Substitutions in a nanobody directed at a Tissierella DUF551 protein

The target was a DUF551 domain-containing protein from Tissierella.

Target sequence: MDIEKTIDELRYIKEYFHVDKGSLELAINILEKQLKDKWIPVSERLPNDTECNEFDDMHPNHRKFLCTIKIADYEPQIRVLFLSEVFGWKYGADDYNKYVIAWKPLPELYKEVN

Starting nanobody, numbered sequentially along the chain: EVQLVESGGGLVQPGGSLRLSCAASGRTFGILIMGWFRQAPGKGRELVASISPSGSSKYYPDSVEGRFTISRDNAKRMVYLQMNSLRAEDTAVYYCAAEVPRRGGRNTVYWGQGTQVTVSS

Co-folded model of the target and the binder:
């Protein structure tokens, strides 16, 4: 089931049917959060400018993403990689363009509770 | 500040070879990620090779892998692109590019003016 299609169907039901709109809006919000937290194949697209600037250019996480990497004969792994301005995916100085198969934004930082 | 000047372009027959050079001036050369891009008429700019600051890590897309070789000489502040087995589809303006890693800031990208490579019988 395509999450985007499911959201569209739920919004149609919410708009045109007499139903409990509070429950539908909650379900839609949960699905929208999951859509934002899904892996994106590099074959589909790379991060855009907004995604690359989620952290400002002085922040250590600037232009960093969770990546699924696949190196021949090894199980897929998750690594945090830097997306260079023009040369693609890097792990330190090393080029990872041939290994990265999917990416997504870093999760929110843990926030200490007072 | 980094300035980049390409040379070595020209007209060559299919199957021939060319070696492009990129001279860098300014900042410490050994911290630069360097590479070559190309742009054919009516098309977007395409990465064709990159090389890490030390020269230990290189990348080529499938379209040129096995035919093109990037190298660098940090003492001379030079980056080279050896292009072998050239094809008509390799015809493009070739640009040298450099990306400066920055601590606590975003990387700066520098571009050369380009050098024309034409592969024609």

No assay was performed, and every structure and effect on binding was predicted by a model.

1. The first candidate, with M34E in CDR1 and G105R in CDR3, was predicted to grip the target less tightly than the starting design. Binder M34 had only grazed target F87, whereas E34 lay against it, hydrogen-bonded to target S84 and formed a salt bridge with target K90. However, the pose shifted, and the binder lost backbone hydrogen bonds to target D57 and D95, along with the contact between its I33 and target F87. These losses may have outweighed the gains, and the starting design remained the running best.

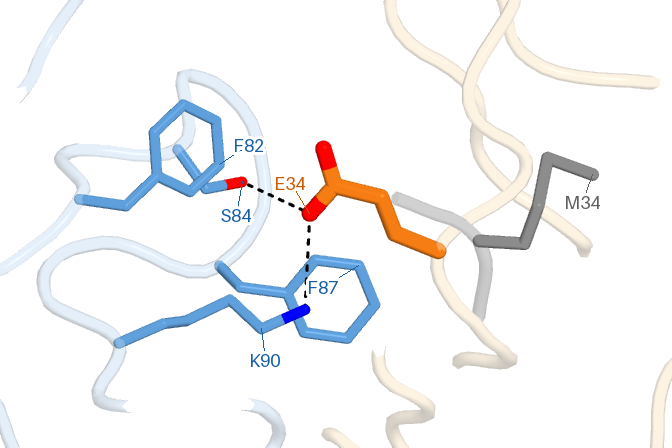
M34E near target S84, F87 and K90, with the old binder laid onto the new pose, the old side chain in gray, the new one in orange and target residues in blue. Here and below, any dashes link polar atoms that lie close in one sampled model; the discussion ignores those that don't recur across predictions.

2. According to the prediction, the variant with G35D in CDR1 and A98I in CDR3 bound far worse than the running best. Both original residues were small and lay at the edge of target F87. The candidate could not be placed reliably, so its contacts were unknown, although a carboxylate beside an aromatic ring, or added bulk in a tight space, could have been unfavorable.

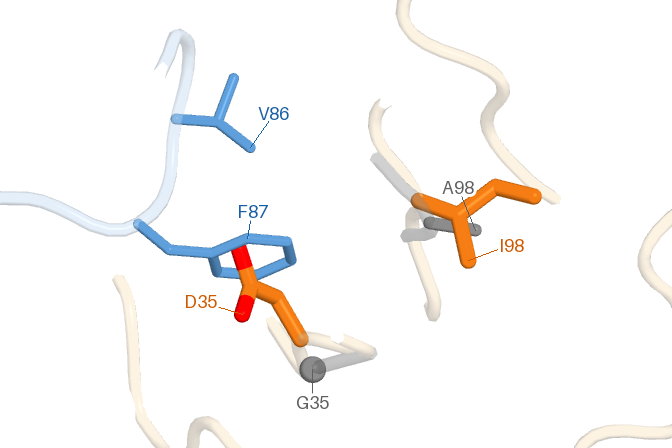
G35D and A98I near target V86 and F87, with the variant laid onto the earlier pose.

3. The binder with I33W in CDR1 and G105R in CDR3 was predicted to outbind the running best, and both substitutions were carried forward. W33 kept the isoleucine's contacts with target F87 and K90 and also reached target A93. R105 retained the glycine's main-chain hydrogen bond with target D57. A broad indole ring suits a surface formed by a phenyl ring and the aliphatic stem of a lysine, which made W33 a plausible contributor, but neither substitution was tested alone.

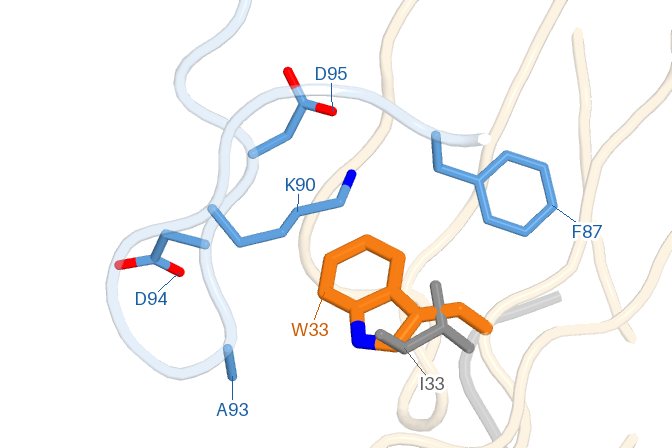
I33W among target F87, K90, A93, D94 and D95.

4. In terms of predicted binding, G35L in CDR1 with G104Y in CDR3 was a large step backward. Binder G35 had bordered target F87, and binder G104 had shared a backbone hydrogen bond with target M58. No dependable complex emerged for the candidate. Glycine permits close approaches and backbone angles that larger residues do not, and either position may have relied on this.

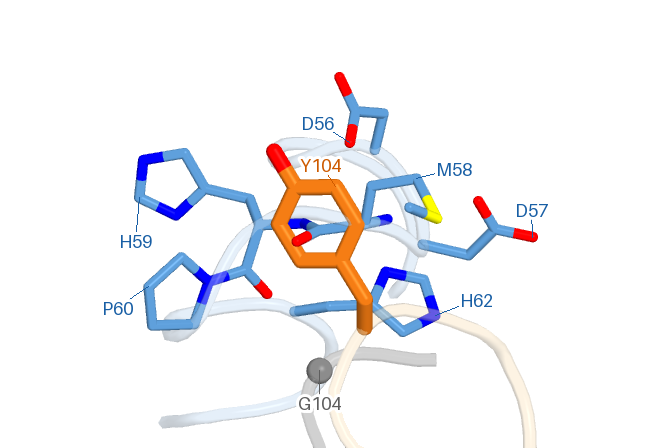
G104Y near target D57, M58 and H59, with the variant laid onto the earlier pose.

5. For S57P in CDR2 with R106A in CDR3, the computed verdict was greatly weakened binding. In the running best, S57 hydrogen-bonded to the backbone of target D95, while R106 rested against target D57 and formed a salt bridge with target E85. Proline lacks the hydroxyl and alanine the charge, so both polar links were presumably lost, though the candidate's placement was too uncertain to show it.

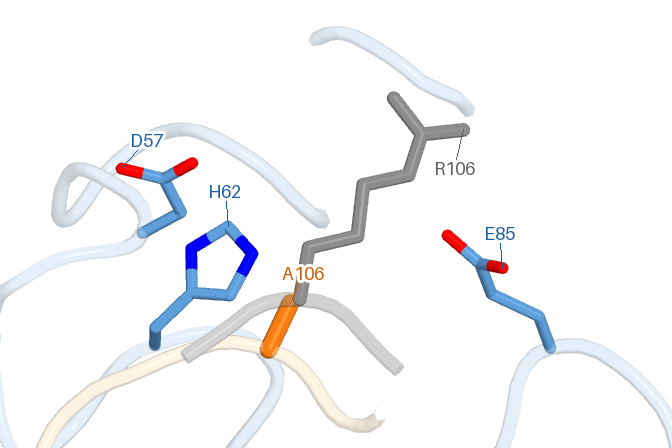
R106A beside target D57, H62 and E85.

6. Checked in silico, the CDR3 pair E99Y and R106H looked like a severe downgrade. Binder E99 had fitted against target S84, E85 and F87 and accepted hydrogen bonds from the backbone of target E85 and V86. A bulky phenol would be a poor replacement for a carboxylate held in this way, and a mostly neutral histidine would be unlikely to preserve the salt bridge to target E85. The model gave no trustworthy arrangement in which to examine either idea.

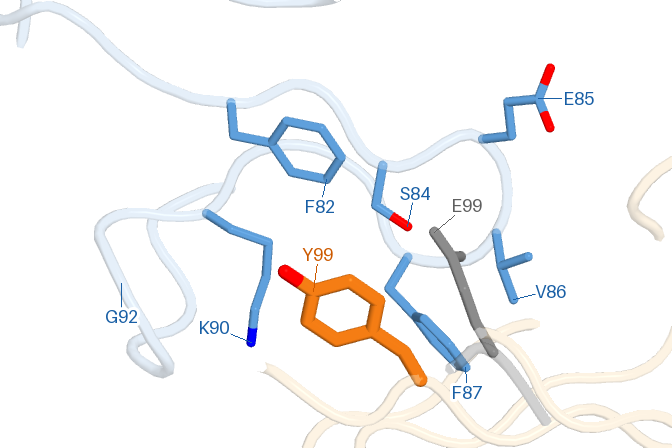
E99Y beside target S84, E85, V86 and F87.

7. The form carrying E99L and R105Y, both in CDR3, was predicted to grip the target far less tightly, and its position on the target was unresolved. A leucine side chain cannot accept the hydrogen bonds that binder E99 had received from the target backbone. Binder R105 had engaged target D57 through its main chain, which tyrosine could in principle also do. The loss of glutamate was therefore the likelier cause, though it was not isolated.

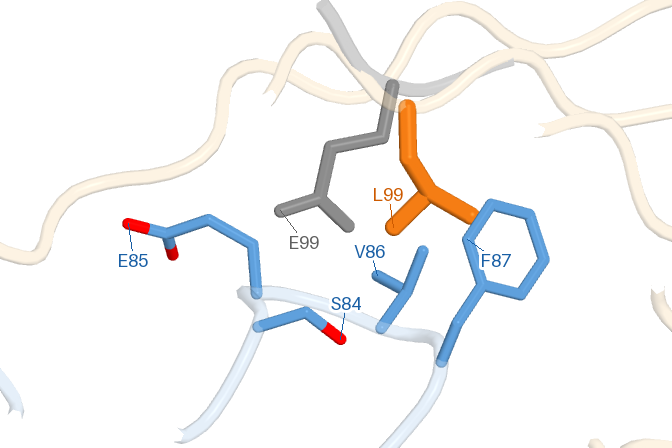
E99L near target S84, E85, V86 and F87, with the variant laid onto the earlier pose.

8. According to the prediction, the variant with W33F in CDR1 and N107T in CDR3 bound about as well as the running best, which was retained. F33 met target F87, K90 and A93 just as tryptophan had, suggesting that a smaller aromatic ring could serve. Binder position 107 stayed peripheral, brushing target E85. Elsewhere, binder R105 gained contact with target P60 and H62 while binder R106 lost its salt bridge to target E85, changes that may have offset each other.

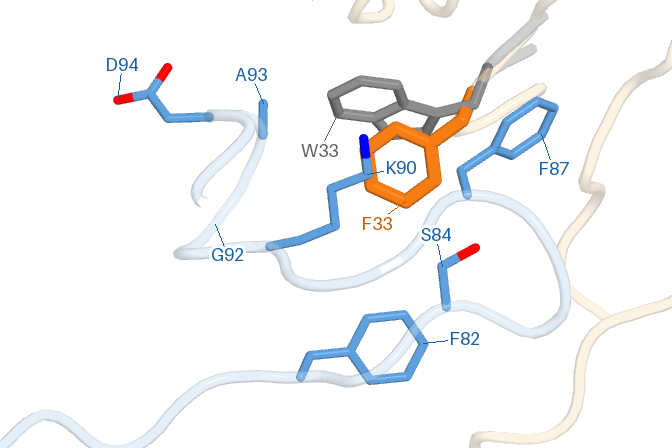
W33F among target F82, F87, K90 and A93.

9. The binder with S57N and Y59S, both in CDR2, underperformed the running best in the model. N57 kept the hydrogen bond to the backbone of target D95 and added one to target D94. S59 hydrogen-bonded to target D95 but no longer reached target N97 and K98, across which the tyrosine had lain. The added polar contacts apparently did not compensate for the surface that the ring had covered.

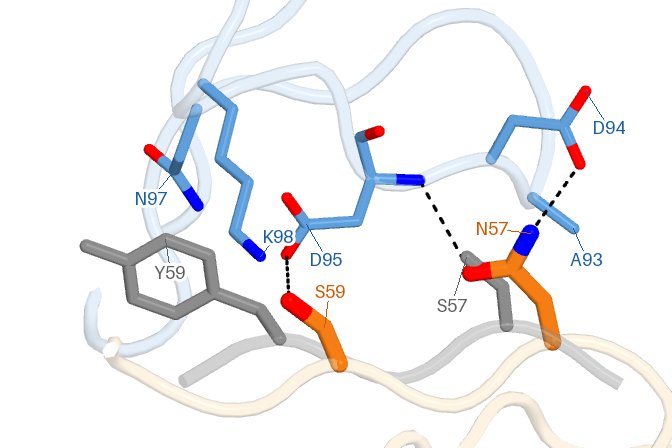
S57N and Y59S beside target D94, D95, N97 and K98.

10. In terms of modelled binding, Y59H in CDR2 with R106T in CDR3 was a major setback. Histidine offered a smaller, more polar ring where binder Y59 had spanned target D95, N97 and K98. Threonine had neither the length nor the charge with which binder R106 had engaged the acidic target residues D57 and E85. Either deficit could have mattered, and no credible complex was obtained.

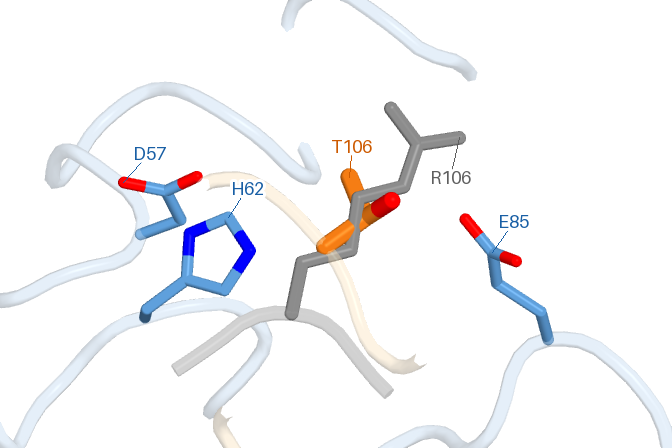
R106T beside target D57, H62 and E85.

11. For the CDR2 pair S57G and Y59N, binding was computed to be much weaker than that of the running best. The candidate lacked both the hydroxyl that had bonded to the backbone of target D95 and the ring that had covered target D95, N97 and K98. Its own contacts could not be established, but it had plausibly lost much of its hold on this part of the target.

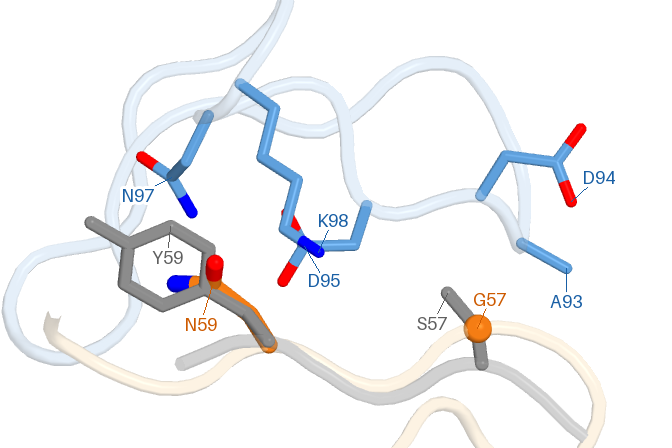
S57G and Y59N near target D94, D95, N97 and K98.

12. Examined in silico, Y59F in CDR2 with E99R in CDR3 appeared to be a steep downgrade, with no reliable binding geometry. Phenylalanine preserved the ring that had faced target D95, N97 and K98, removing only its hydroxyl. Arginine was the more drastic change, since it put a long, positive hydrogen-bond donor where the backbone of target E85 and V86 had met an acceptor. That mismatch was a reasonable explanation, although a role for the tyrosine hydroxyl was not excluded.

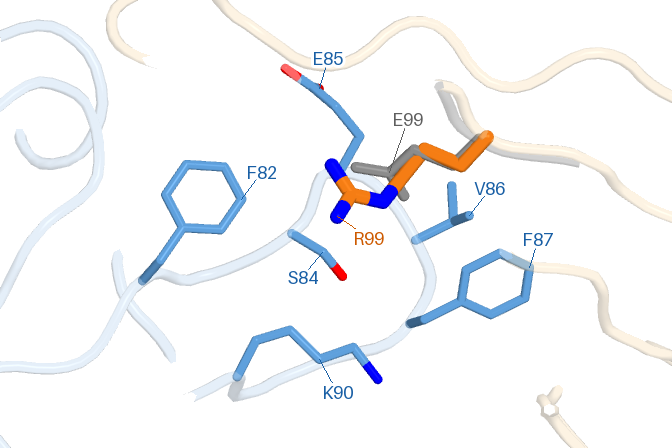
E99R near target S84, E85, V86, F87 and K90, with the variant laid onto the earlier pose.

13. The form with W33N in CDR1 and A97I in CDR3 was expected to grip the target less tightly than the running best. N33 still touched target F87 but fell short of target K90 and A93. Binder I97 added target V86 to the alanine's contact with target F87, while nearby binder E99 exchanged its hydrogen bond to the backbone of target E85 for one to target S84. The extra hydrophobic contact seemed insufficient to offset the missing ring and the rearranged glutamate contacts.

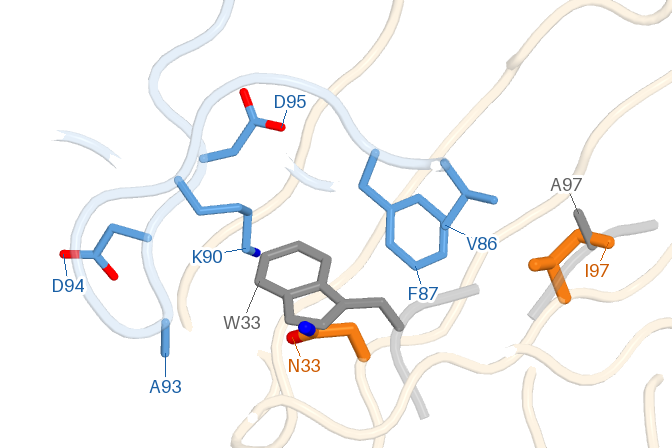
W33N and A97I beside target V86, F87, K90 and A93.

14. The binder with Y59V in CDR2 and R105Q in CDR3 fell far short of the running best in predicted binding, and the model could not settle on its placement. A short, branched valine was unlikely to span target D95, N97 and K98 as tyrosine had, in keeping with the other candidates that shrank this binder residue. Glutamine could have kept the main-chain bond to target D57, but it removed a positive charge near that acidic residue.

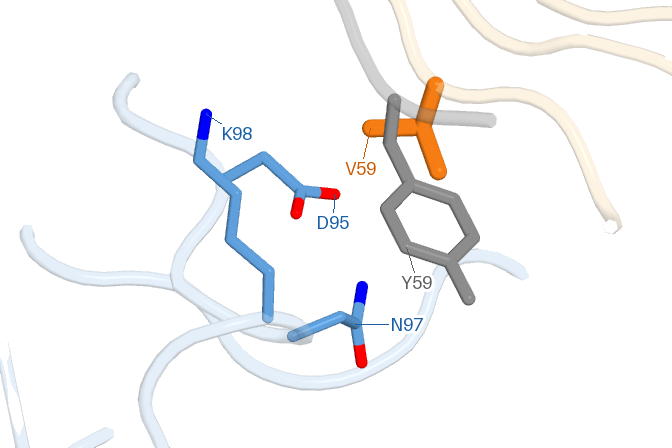
Y59V beside target D95, N97 and K98.

15. In terms of computed binding, the CDR3 pair G104Q and V109I was a step backward. Q104 leaned against target M58 without the backbone hydrogen bond that glycine had made, and I109 kept contact with target V86 but not target E85. Binder E99 also lost its bond to the backbone of target V86, though it gained one to target S84, and binder R106 lost its salt bridge. The larger side chains may have disturbed the seating of CDR3.

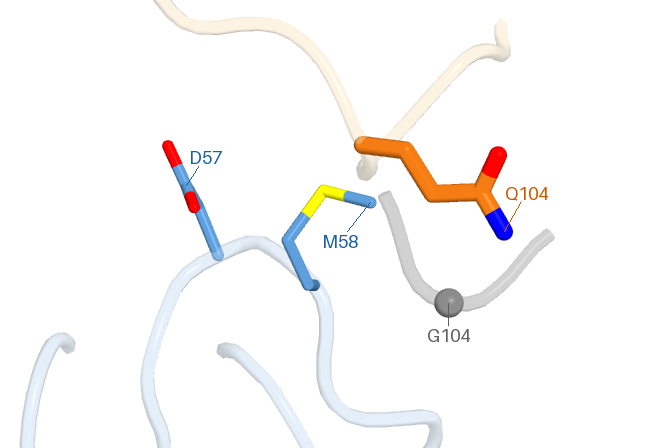
G104Q near target D57 and M58, with the old binder laid onto the new pose.

16. For M34Q in CDR1 with S52N in CDR2, the computed verdict was improved binding, and this candidate became the running best. Q34, like methionine, only skimmed target F87, whereas N52 settled against target A93, which serine had scarcely reached. Binder W33 gained a hydrogen bond to the backbone of target A93, and binder S57 gained contact with target D94, while CDR3 gave up some contact with target D57. A closer fit around target A93 may have been responsible, but the credit belonged to the pair.

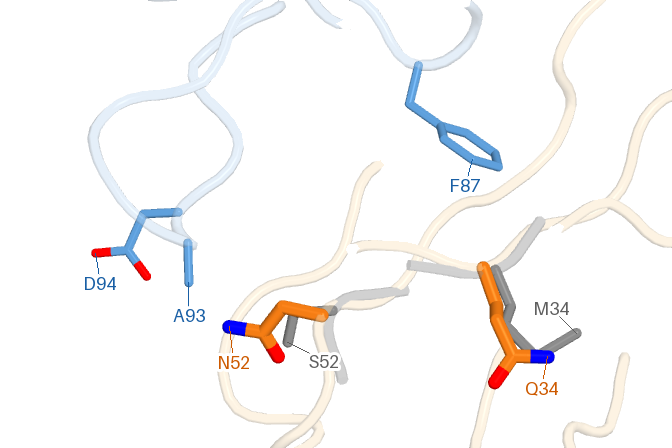
S52N and M34Q near target F87, A93 and D94.

17. According to the prediction, the variant with W33Q in CDR1 and S57R in CDR2 bound far worse than the running best. Binder W33 had by then lain against target F82, S84, F87 and K90, a surface that glutamine was unlikely to cover. Arginine might have complemented target D94 and D95 in charge, but was perhaps too long to reproduce the serine's bond to the target backbone. Without a dependable structure, both explanations remained conjectural.

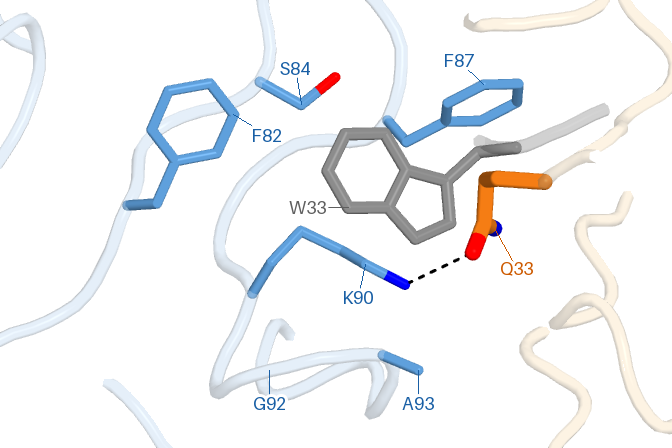
W33Q among target F82, S84, F87, K90 and A93.

The best design overall was candidate 16, which carried I33W, M34Q, S52N and G105R. It was predicted to bind far better than the starting nanobody, and its interface was modelled with moderate confidence.

Final sequence: EVQLVESGGGLVQPGGSLRLSCAASGRTFGILWQGWFRQAPGKGRELVASINPSGSSKYYPDSVEGRFTISRDNAKRMVYLQMNSLRAEDTAVYYCAAEVPRRGRRNTVYWGQGTQVTVSS

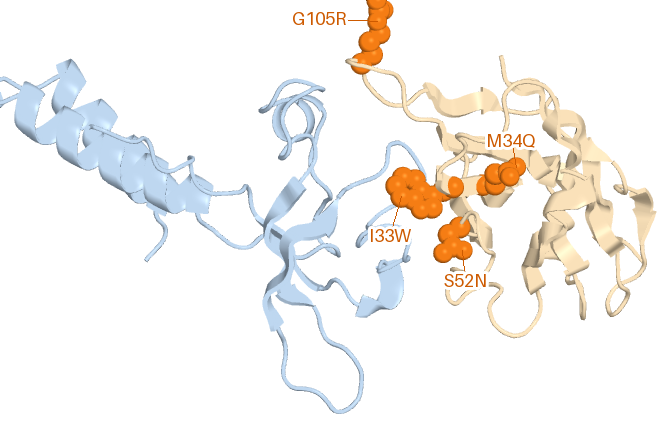
The final complex, with the target in pale blue, the binder in pale orange and the side chains that differ from the start as orange spheres.

Taken together, the predictions favored a binder that enclosed target V86 and F87 with hydrophobic side chains while satisfying the backbone of that loop. Binder F37 and L47 in the framework, and V109 in CDR3, supplied part of the enclosure. An aromatic residue at binder position 33, tryptophan or possibly phenylalanine, extended it toward target K90, and binder E99 accepted the backbone hydrogen bonds.

Along target A93 to K98, the favored binder offered asparagine at position 52 (introduced with glutamine at 34), a small hydroxyl at 57 and tyrosine at 59, while its framework residues D62 and E65 formed salt bridges with target K98. In CDR3, it kept glycine at 104, backbone hydrogen bonds from positions 105 and 106 to target D57, and an arginine at 106 that paired with target E85 despite lying near target R63.

The predictions disfavored candidates that replaced binder S57, Y59, E99 or R106, enlarged binder G35 or G104, or put a polar amide at position 33. Because substitutions always came in pairs, these preferences were inferences about the individual positions. In general, the predictions favored a closer fit that preserved the aromatic contacts and the hydrogen bonds to the backbone of target E85, V86 and D95 over new polar contacts gained at their expense.